The target was a MAPEG family protein from leotiomyceta.

Target sequence: MSAVREAGVLGPVVALNIWTFIIEGWMYSKRIPAIEKYKVTIDPTITKEQFANKFPPHIRWIADNYNHLMEQPTQFYAIALAVALLHERRGSSADVAMAWTYVGLRVLHSLVQCSTNKIMRRFLIFVTSSAVLLGMTLNAARLAF

Starting minibinder sequence: SPDDVDEAEMKAYMEAFLSIPEAVATLVLNPDDPEKVDAATAQMASSLEDLAELLIEDDEDDANN

Predicted complex (target, then binder):
Amino acid sequence: MSAVREAGVLGPVVALNIWTFIIEGWMYSKRIPAIEKYKVTIDPTITKEQFANKFPPHIRWIADNYNHLMEQPTQFYAIALAVALLHERRGSSADVAMAWTYVGLRVLHSLVQCSTNKIMRRFLIFVTSSAVLLGMTLNAARLAF
Amino acid sequence: SPDDVDEAEMKAYMEAFLSIPEAVATLVLNPDDPEKVDAATAQMASSLEDLAELLIEDDEDDANN
């Protein structure tokens, strides 16, 4: 009856989207009040970087993390859905494990970037996430080709 | 500097991150072997727990716990 109960790789897809909304809400909860506090001028002639630099680091890092969640995860969403189509909506146990690992790595990436923002820790998480995506892609390629 | 204080911690962090690609390789090379799939899945879960604990240990040190 409930396809959601047997979601397989679709569970991680939904979980990451929920996390993305949480980070978006956190970003706006900090950025909107900061516009008046730091006298940020809304000026269409400046770059996104110039606008971001008007905020203190702890606010900028949250927005940076939101932007990162809109970048590499496009590969994850695409490959997880491809796997779901190739495996009757569930994916293999290996695919599910890799998908949840990817979500876990993105949550850890958010926590590092929004707290200490240590560049080397973020880089290691990103490279590891890319390896997980590659594994999912290679397994899917076996079935697609 | 933060890099000096974190050198041993960074090494531990990197070792945890190397474990995940190793497990991914096992899953790619042995997709139909349930024992190897289970072992690789547990390895990735353990590595994520190790990474999360590194973050918790930093907080406890700061809190003088």

All structures and binding outcomes below were predicted computationally, and none was measured.

## Mutant 1

The variant p.Ala52Ser had about the same predicted affinity as the starting sequence, which remained the working design. Ala52, in the binder's second helix, only grazed target Leu108, and serine did likewise. Elsewhere, binder Leu55 and Ile56 gained contacts, while binder Asp58 lost its salt bridge to target Arg121.

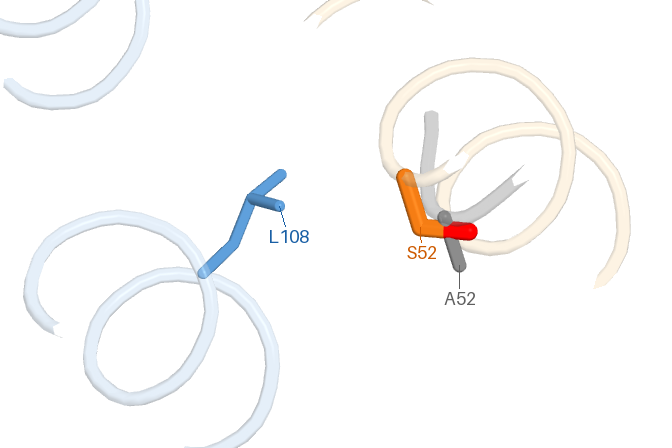
The p.Ala52Ser substitution beside target Leu108, with the old side chain in gray, the new one in orange and the target residue in blue. Throughout, dashed lines are the polar contacts of just the one model drawn; only those that persist from model to model count as bonds in the text.

## Mutant 2

Evaluation of p.Ala52Gly suggested essentially unchanged binding, and the substitution was not kept. Glycine stayed in marginal contact with target Leu108, so the alanine methyl group appeared to contribute little.

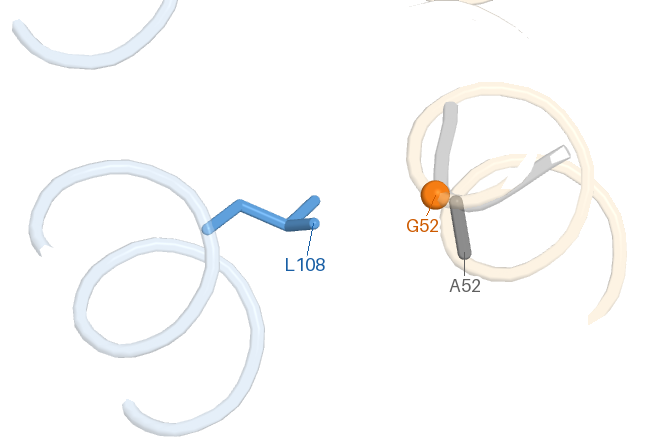
The p.Ala52Gly substitution beside target Leu108.

## Mutant 3

Following p.Phe17Leu, the target was predicted to be bound better than by the working design. In the binder's first helix, leucine lay against target Leu124, Ile125 and Thr128, as phenylalanine had. Nearby, binder Tyr13 gained packing against target Leu124 and Ile125 and a hydrogen bond to the backbone of target Arg121, although binder Met44 lost contact with target Met98. The smaller side chain may have let the helix settle more closely on this largely nonpolar patch. This mutant became the working design.

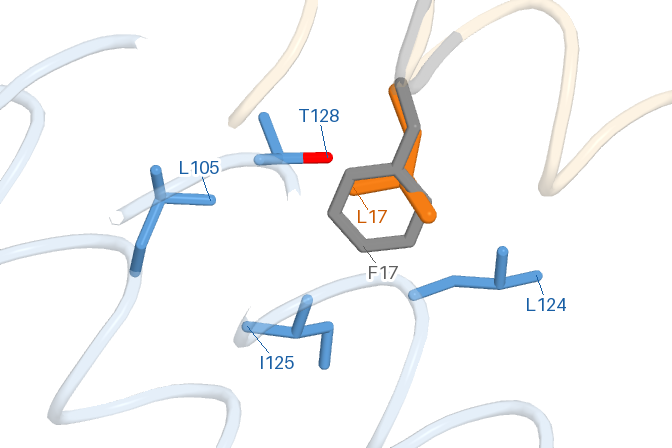
The p.Phe17Leu substitution among target Leu105, Leu124, Ile125 and Thr128.

## Mutant 4

Adding p.Tyr13Phe + p.Leu17Phe + p.Ile20Thr to the binder was expected to make binding much weaker. Lacking the hydroxyl, Phe13 lost the hydrogen bond to target Arg121, and both new phenylalanines lost contact with target Ile125. Binder Ile20 had spanned target Thr101, Leu105 and Thr128, whereas the smaller, more polar threonine reached only the last. Any of these first-helix changes could have contributed, and none was retained.

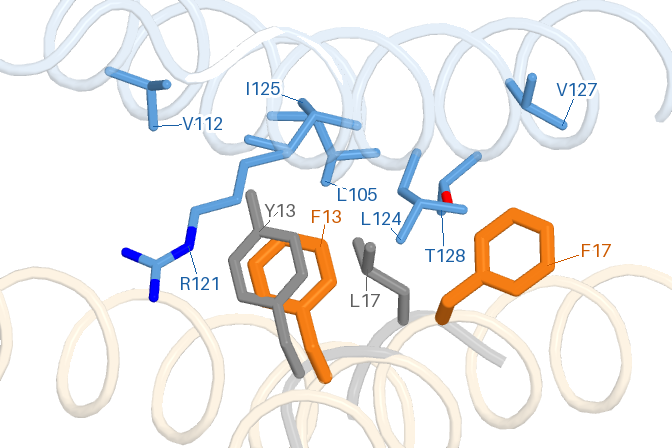
The p.Tyr13Phe + p.Leu17Phe substitutions with target Arg121, Leu124, Ile125, Val127 and Thr128.

## Mutant 5

When p.Leu17Trp + p.Pro21Ile + p.Ala52Tyr was modeled, the complex was strongly destabilized, and the mutant was set aside. Trp17 hydrogen-bonded to target Thr128 but traded target Ile125 for Val127. Binder Pro21 had rested on target Thr128 and Ala131, while isoleucine only brushed the latter. Tyr52 gained packing against target Leu108, but binder Tyr13 and Ile20 lost contacts, suggesting that added bulk had disturbed the first helix.

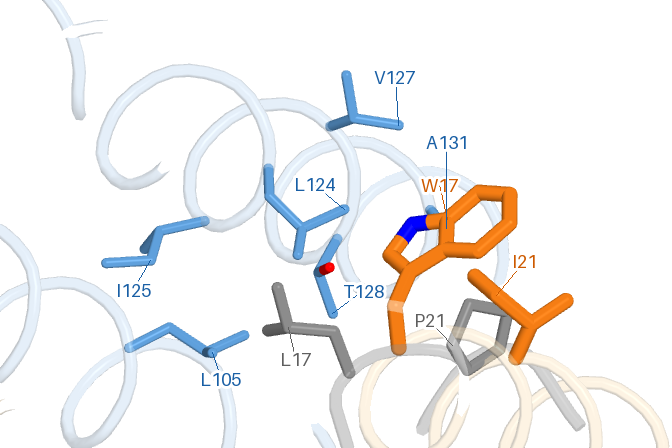
The p.Leu17Trp + p.Pro21Ile substitutions with target Leu124, Ile125, Val127, Thr128 and Ala131.

## Mutant 6

The variant p.Val24Arg showed a large loss of predicted affinity and was discarded. Val24, in the binder's first helix, had sat against target Val132. The mutant could not be placed reliably on the target, probably because a long, charged side chain was ill suited to this hydrophobic site.

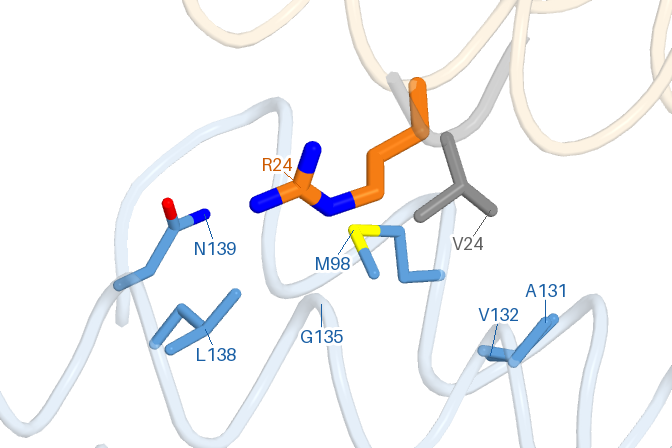
The p.Val24Arg substitution with target Met98, Ala131, Val132 and Gly135.

## Mutant 7

Assessment of p.Leu17Arg + p.Ala42Pro + p.Leu48Thr predicted far poorer binding, and the working design stood. No dependable binding arrangement emerged. Both binder leucines had supplied nonpolar packing, Leu48 against target Thr101, Gly104 and Leu105, and both were replaced by more polar residues. Binder Ala42 had no consistent target contact, but proline could have distorted the second helix. These effects could not be separated.

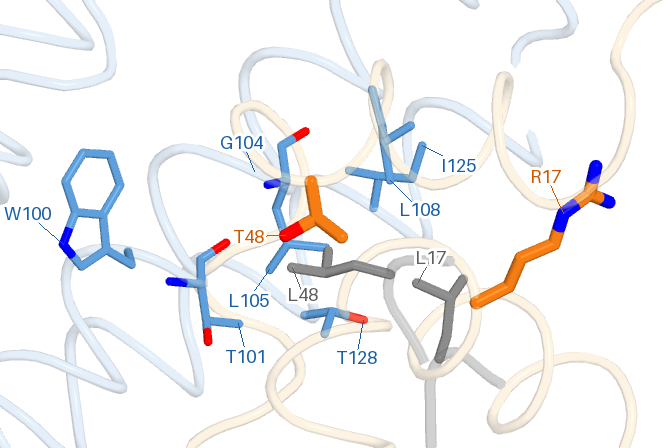
The p.Leu17Arg + p.Leu48Thr substitutions, superimposed on the earlier design's pose, with target Thr101, Gly104, Leu105, Ile125 and Thr128.

## Mutant 8

After p.Tyr13Phe + p.Leu17Phe + p.Met44Leu, the target was predicted to be bound less well than by the working design, which was retained. Phe13 kept only its packing against target Arg121, and Phe17 only that against target Leu124. Binder Ile20 also lost target Thr101 and Leu105. In the second helix, Leu44 preserved methionine's contacts with target Ala97 and Thr101, so the first-helix changes seemed the likelier cause.

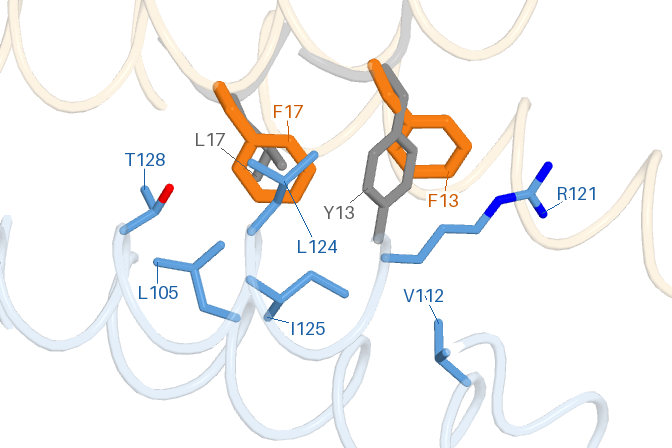
The p.Tyr13Phe + p.Leu17Phe substitutions near target Arg121, Leu124, Ile125 and Thr128.

## Mutant 9

Introducing p.Tyr13Glu + p.Asp59Leu + p.Asp62Thr was expected to make little difference to binding, and the set was not kept. Glu13 gave up tyrosine's hydrogen bond and its packing against target Leu124 and Ile125, but formed a salt bridge with target Arg121, perhaps in compensation. Near the binder's C terminus, position 59 still only skimmed target Ser115 and Thr116, and neutral Thr62 lost aspartate's salt bridge to target Lys118.

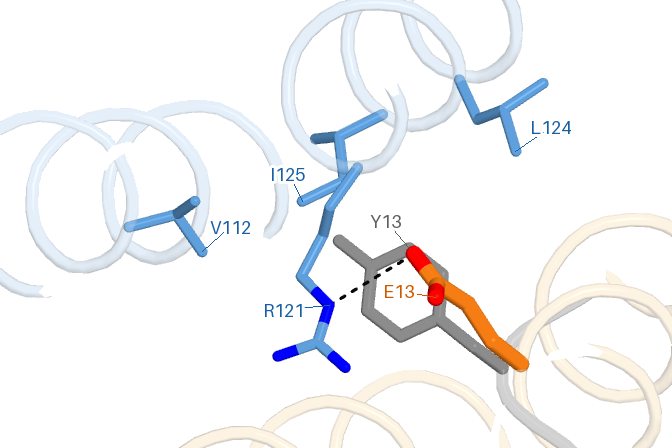
The p.Tyr13Glu substitution with target Val112, Arg121, Leu124 and Ile125.

## Mutant 10

When p.Asp59Gln was modeled, the stability of the complex was essentially unaffected. Glutamine rested against Ser115 in a target loop that aspartate had scarcely reached. This peripheral contact brought no evident benefit, and the binder kept Asp59.

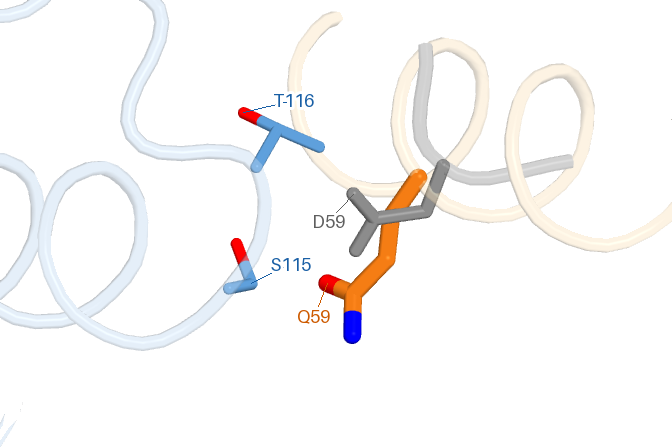
The p.Asp59Gln substitution beside target Ser115 and Thr116.

## Mutant 11

The variant p.Leu17Trp + p.Val28His + p.Leu48Tyr had much lower predicted affinity and was dropped. His28 lost valine's contact with target Gly135 but added hydrogen bonds to target Asn139 and Arg142. Tyr48 exchanged target Thr101 for Leu108 and hydrogen-bonded to the backbone of target Gly104. Meanwhile, Trp17 lost target Ile125, and binder Met10 and Tyr13 lost target Met120 and Arg121, respectively. The new hydrogen bonds apparently did not offset the cost of fitting larger rings into the interface.

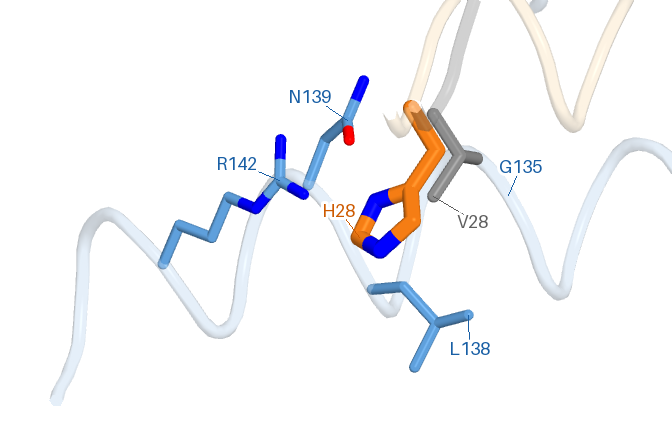
The p.Val28His substitution with target Gly135, Leu138, Asn139 and Arg142.

## Mutant 12

Calculations on p.Leu17Tyr suggested poorer binding, so leucine stayed. Tyrosine kept target Leu124 and Ile125 but lost target Thr128. It also took over the hydrogen bond to the backbone of target Arg121 from binder Tyr13, which bonded to that arginine's side chain instead and lost target Leu124. An aromatic ring at position 17 again appeared to interfere with its neighbor.

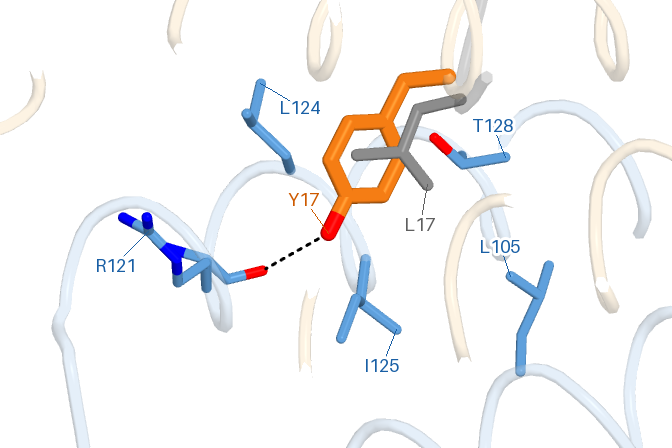
The p.Leu17Tyr substitution with target Arg121, Leu124, Ile125 and Thr128.

## Mutant 13

Following p.Glu9Arg, the target was predicted to be bound more tightly than by the working design, and the substitution was carried forward. Glu9, early in the binder's first helix, had only grazed target Arg121, and arginine placed a like charge near it, which did not itself explain the gain. However, binder Asp6 formed salt bridges with target Lys118 and Arg121, and binder Met10 reached target Leu124. These indirect changes may have outweighed both the repulsion and the loss of binder Tyr13's hydrogen bond and part of its packing.

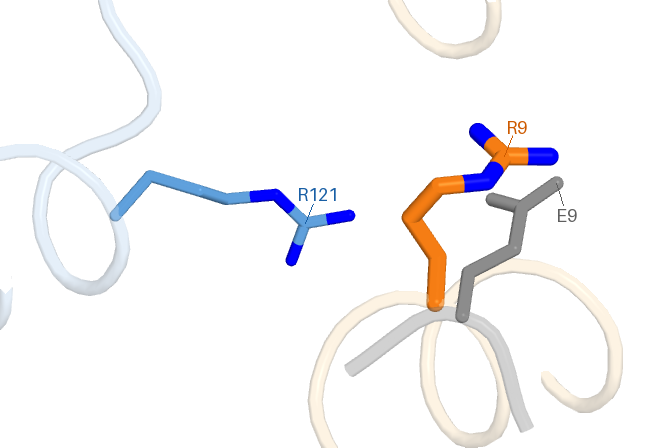
The p.Glu9Arg substitution beside target Arg121.

## Mutant 14

Adding p.Ala52Leu was expected to leave binding much the same, and it was not adopted. Leucine turned alanine's glancing contact with target Leu108 into hydrophobic packing. As serine and glycine had also been neutral, side-chain size seemed to matter little here.

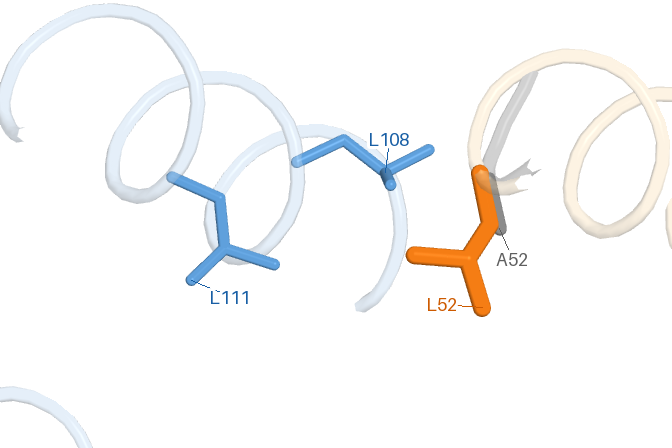
The p.Ala52Leu substitution beside target Leu108 and Leu111.

## Mutant 15

When p.Leu17Trp was modeled alone, the complex was greatly destabilized, and leucine was retained. Tryptophan contacted the same target residues, Leu124, Ile125 and Thr128, but binder Asp6 lost its salt bridges. Although binder Pro21 and Leu55 gained packing, the large indole may have shifted the start of the first helix away from its charged partners.

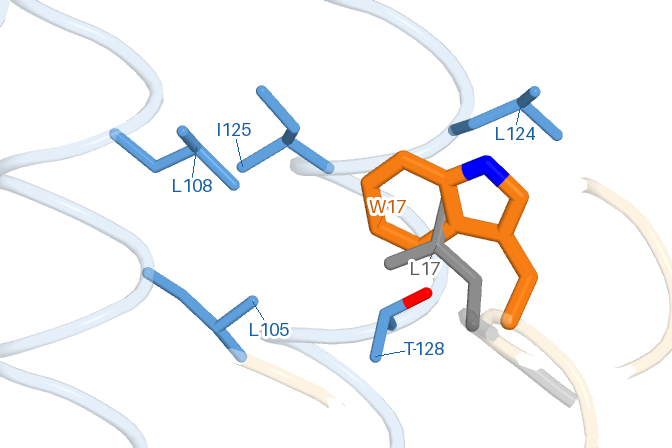
The p.Leu17Trp substitution among target Leu105, Leu108, Leu124, Ile125 and Thr128.

## Mutant 16

The variant p.Leu17Ser + p.Leu55Ile + p.Asp59Arg gained predicted affinity and became the working design. Ser17 gave up leucine's packing and only brushed target Leu124 and Thr128, while binder Pro21 gained contact with target Ala131. In the second helix, Ile55 kept target Val112 and exchanged target Leu111 for Leu108, staying on a nonpolar surface. Arg59 lost aspartate's hydrogen bond to target Ser115, and binder Asp58 lost a salt bridge to target Lys118. The contacts did not readily explain the gain, and no single substitution could be credited.

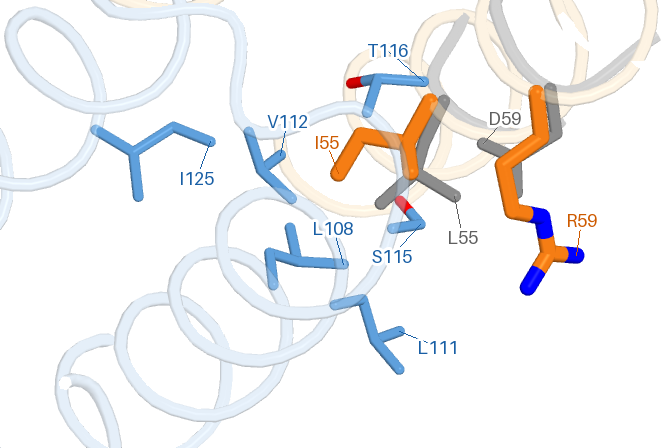
The p.Leu55Ile + p.Asp59Arg substitutions with target Leu108, Leu111, Val112, Ser115 and Thr116.

## Mutant 17

Evaluation of p.Ile20Val predicted roughly unchanged binding, and isoleucine stayed. The shorter valine kept target Thr128 but no longer reached target Thr101 or Leu105, suggesting that those contacts were dispensable in this background.

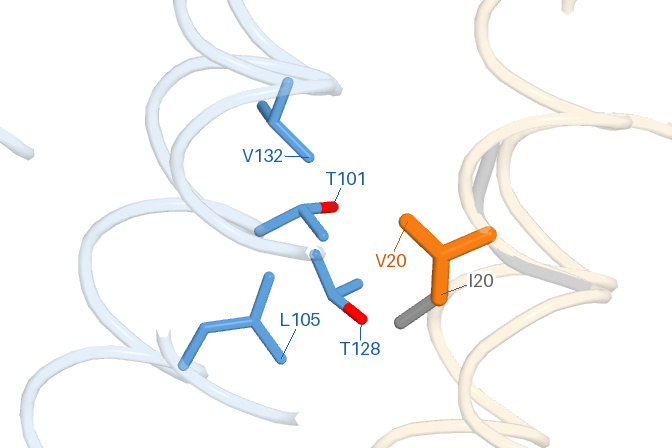
The p.Ile20Val substitution with target Thr101, Leu105, Thr128 and Val132.

## Mutant 18

After p.Val24Thr + p.Met44Ser + p.Asp62Ala, the target was predicted to be bound about as well as by the working design, which was kept. Thr24, similar in shape to valine, made only light contact around target Val132. Ser44 lost methionine's packing against target Ala97 and Thr101, and Ala62 drew back from target Thr116. New contacts from binder Pro21 to target Thr128 and from binder Asp58 to target Lys118 may have compensated.

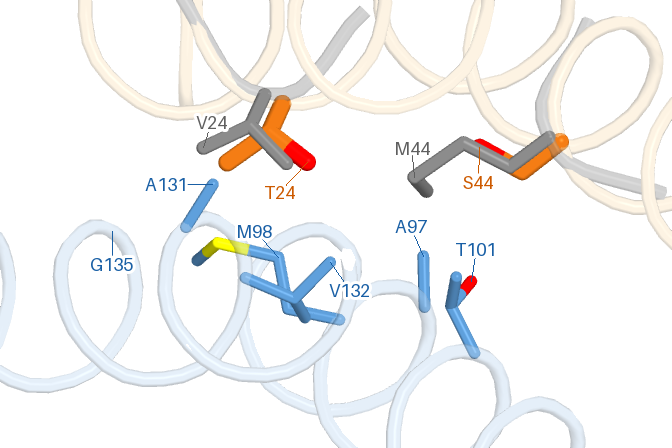
The p.Val24Thr + p.Met44Ser substitutions with target Ala97, Met98, Thr101 and Val132.

## Final design and target preferences

Mutant 16 was the best design overall. It differed from the start by p.Glu9Arg + p.Phe17Ser + p.Leu55Ile + p.Asp59Arg and was predicted to bind far better, with a confidently modeled interface.

Final sequence: SPDDVDEARMKAYMEASLSIPEAVATLVLNPDDPEKVDAATAQMASSLEDLAELIIEDREDDANN

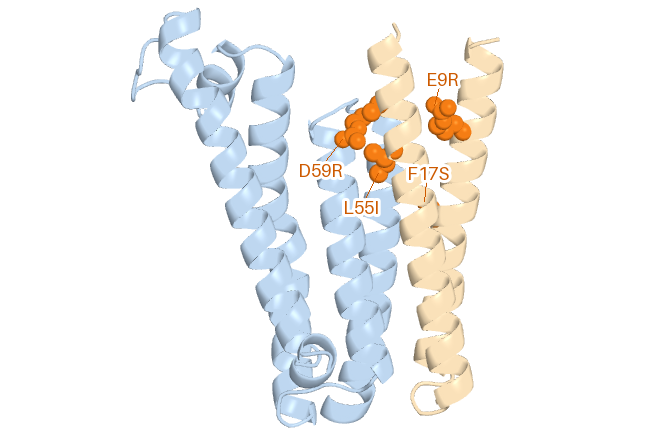
The final complex, with the target in pale blue, the binder in pale orange and side chains that differ from the start as orange spheres.

The predictions favored a mostly aliphatic binder face laid along the target's helices. In the first helix, binder Met10, Met14, Ile20, Pro21, Val24 and Val28 followed the target from Met120 to Arg142, while binder Leu27 met target Ala94 and Met98. In the second, binder Val37, Thr41, Met44, Leu48, Leu51 and Ile55 covered the target from Ser93 to Val112. Acidic side chains at binder positions 6 and 58 paired with target Arg121, against which binder Tyr13 also rested. Arginine was preferred to glutamate at binder position 9, probably for indirect reasons.

At binder position 17, the predictions favored leucine, or serine alongside Ile55 and Arg59, over aromatic rings. Position 52 accepted varied side chains, position 20 tolerated valine, and position 24 suited a compact residue such as valine or, in one combination, threonine. They argued most clearly against aromatic bulk at position 17 and arginine at position 24. Less certainly, because these appeared only in combinations, they also disfavored proline within the second helix and replacement of binder Pro21, Val28 or Leu48 with bulkier or more polar residues.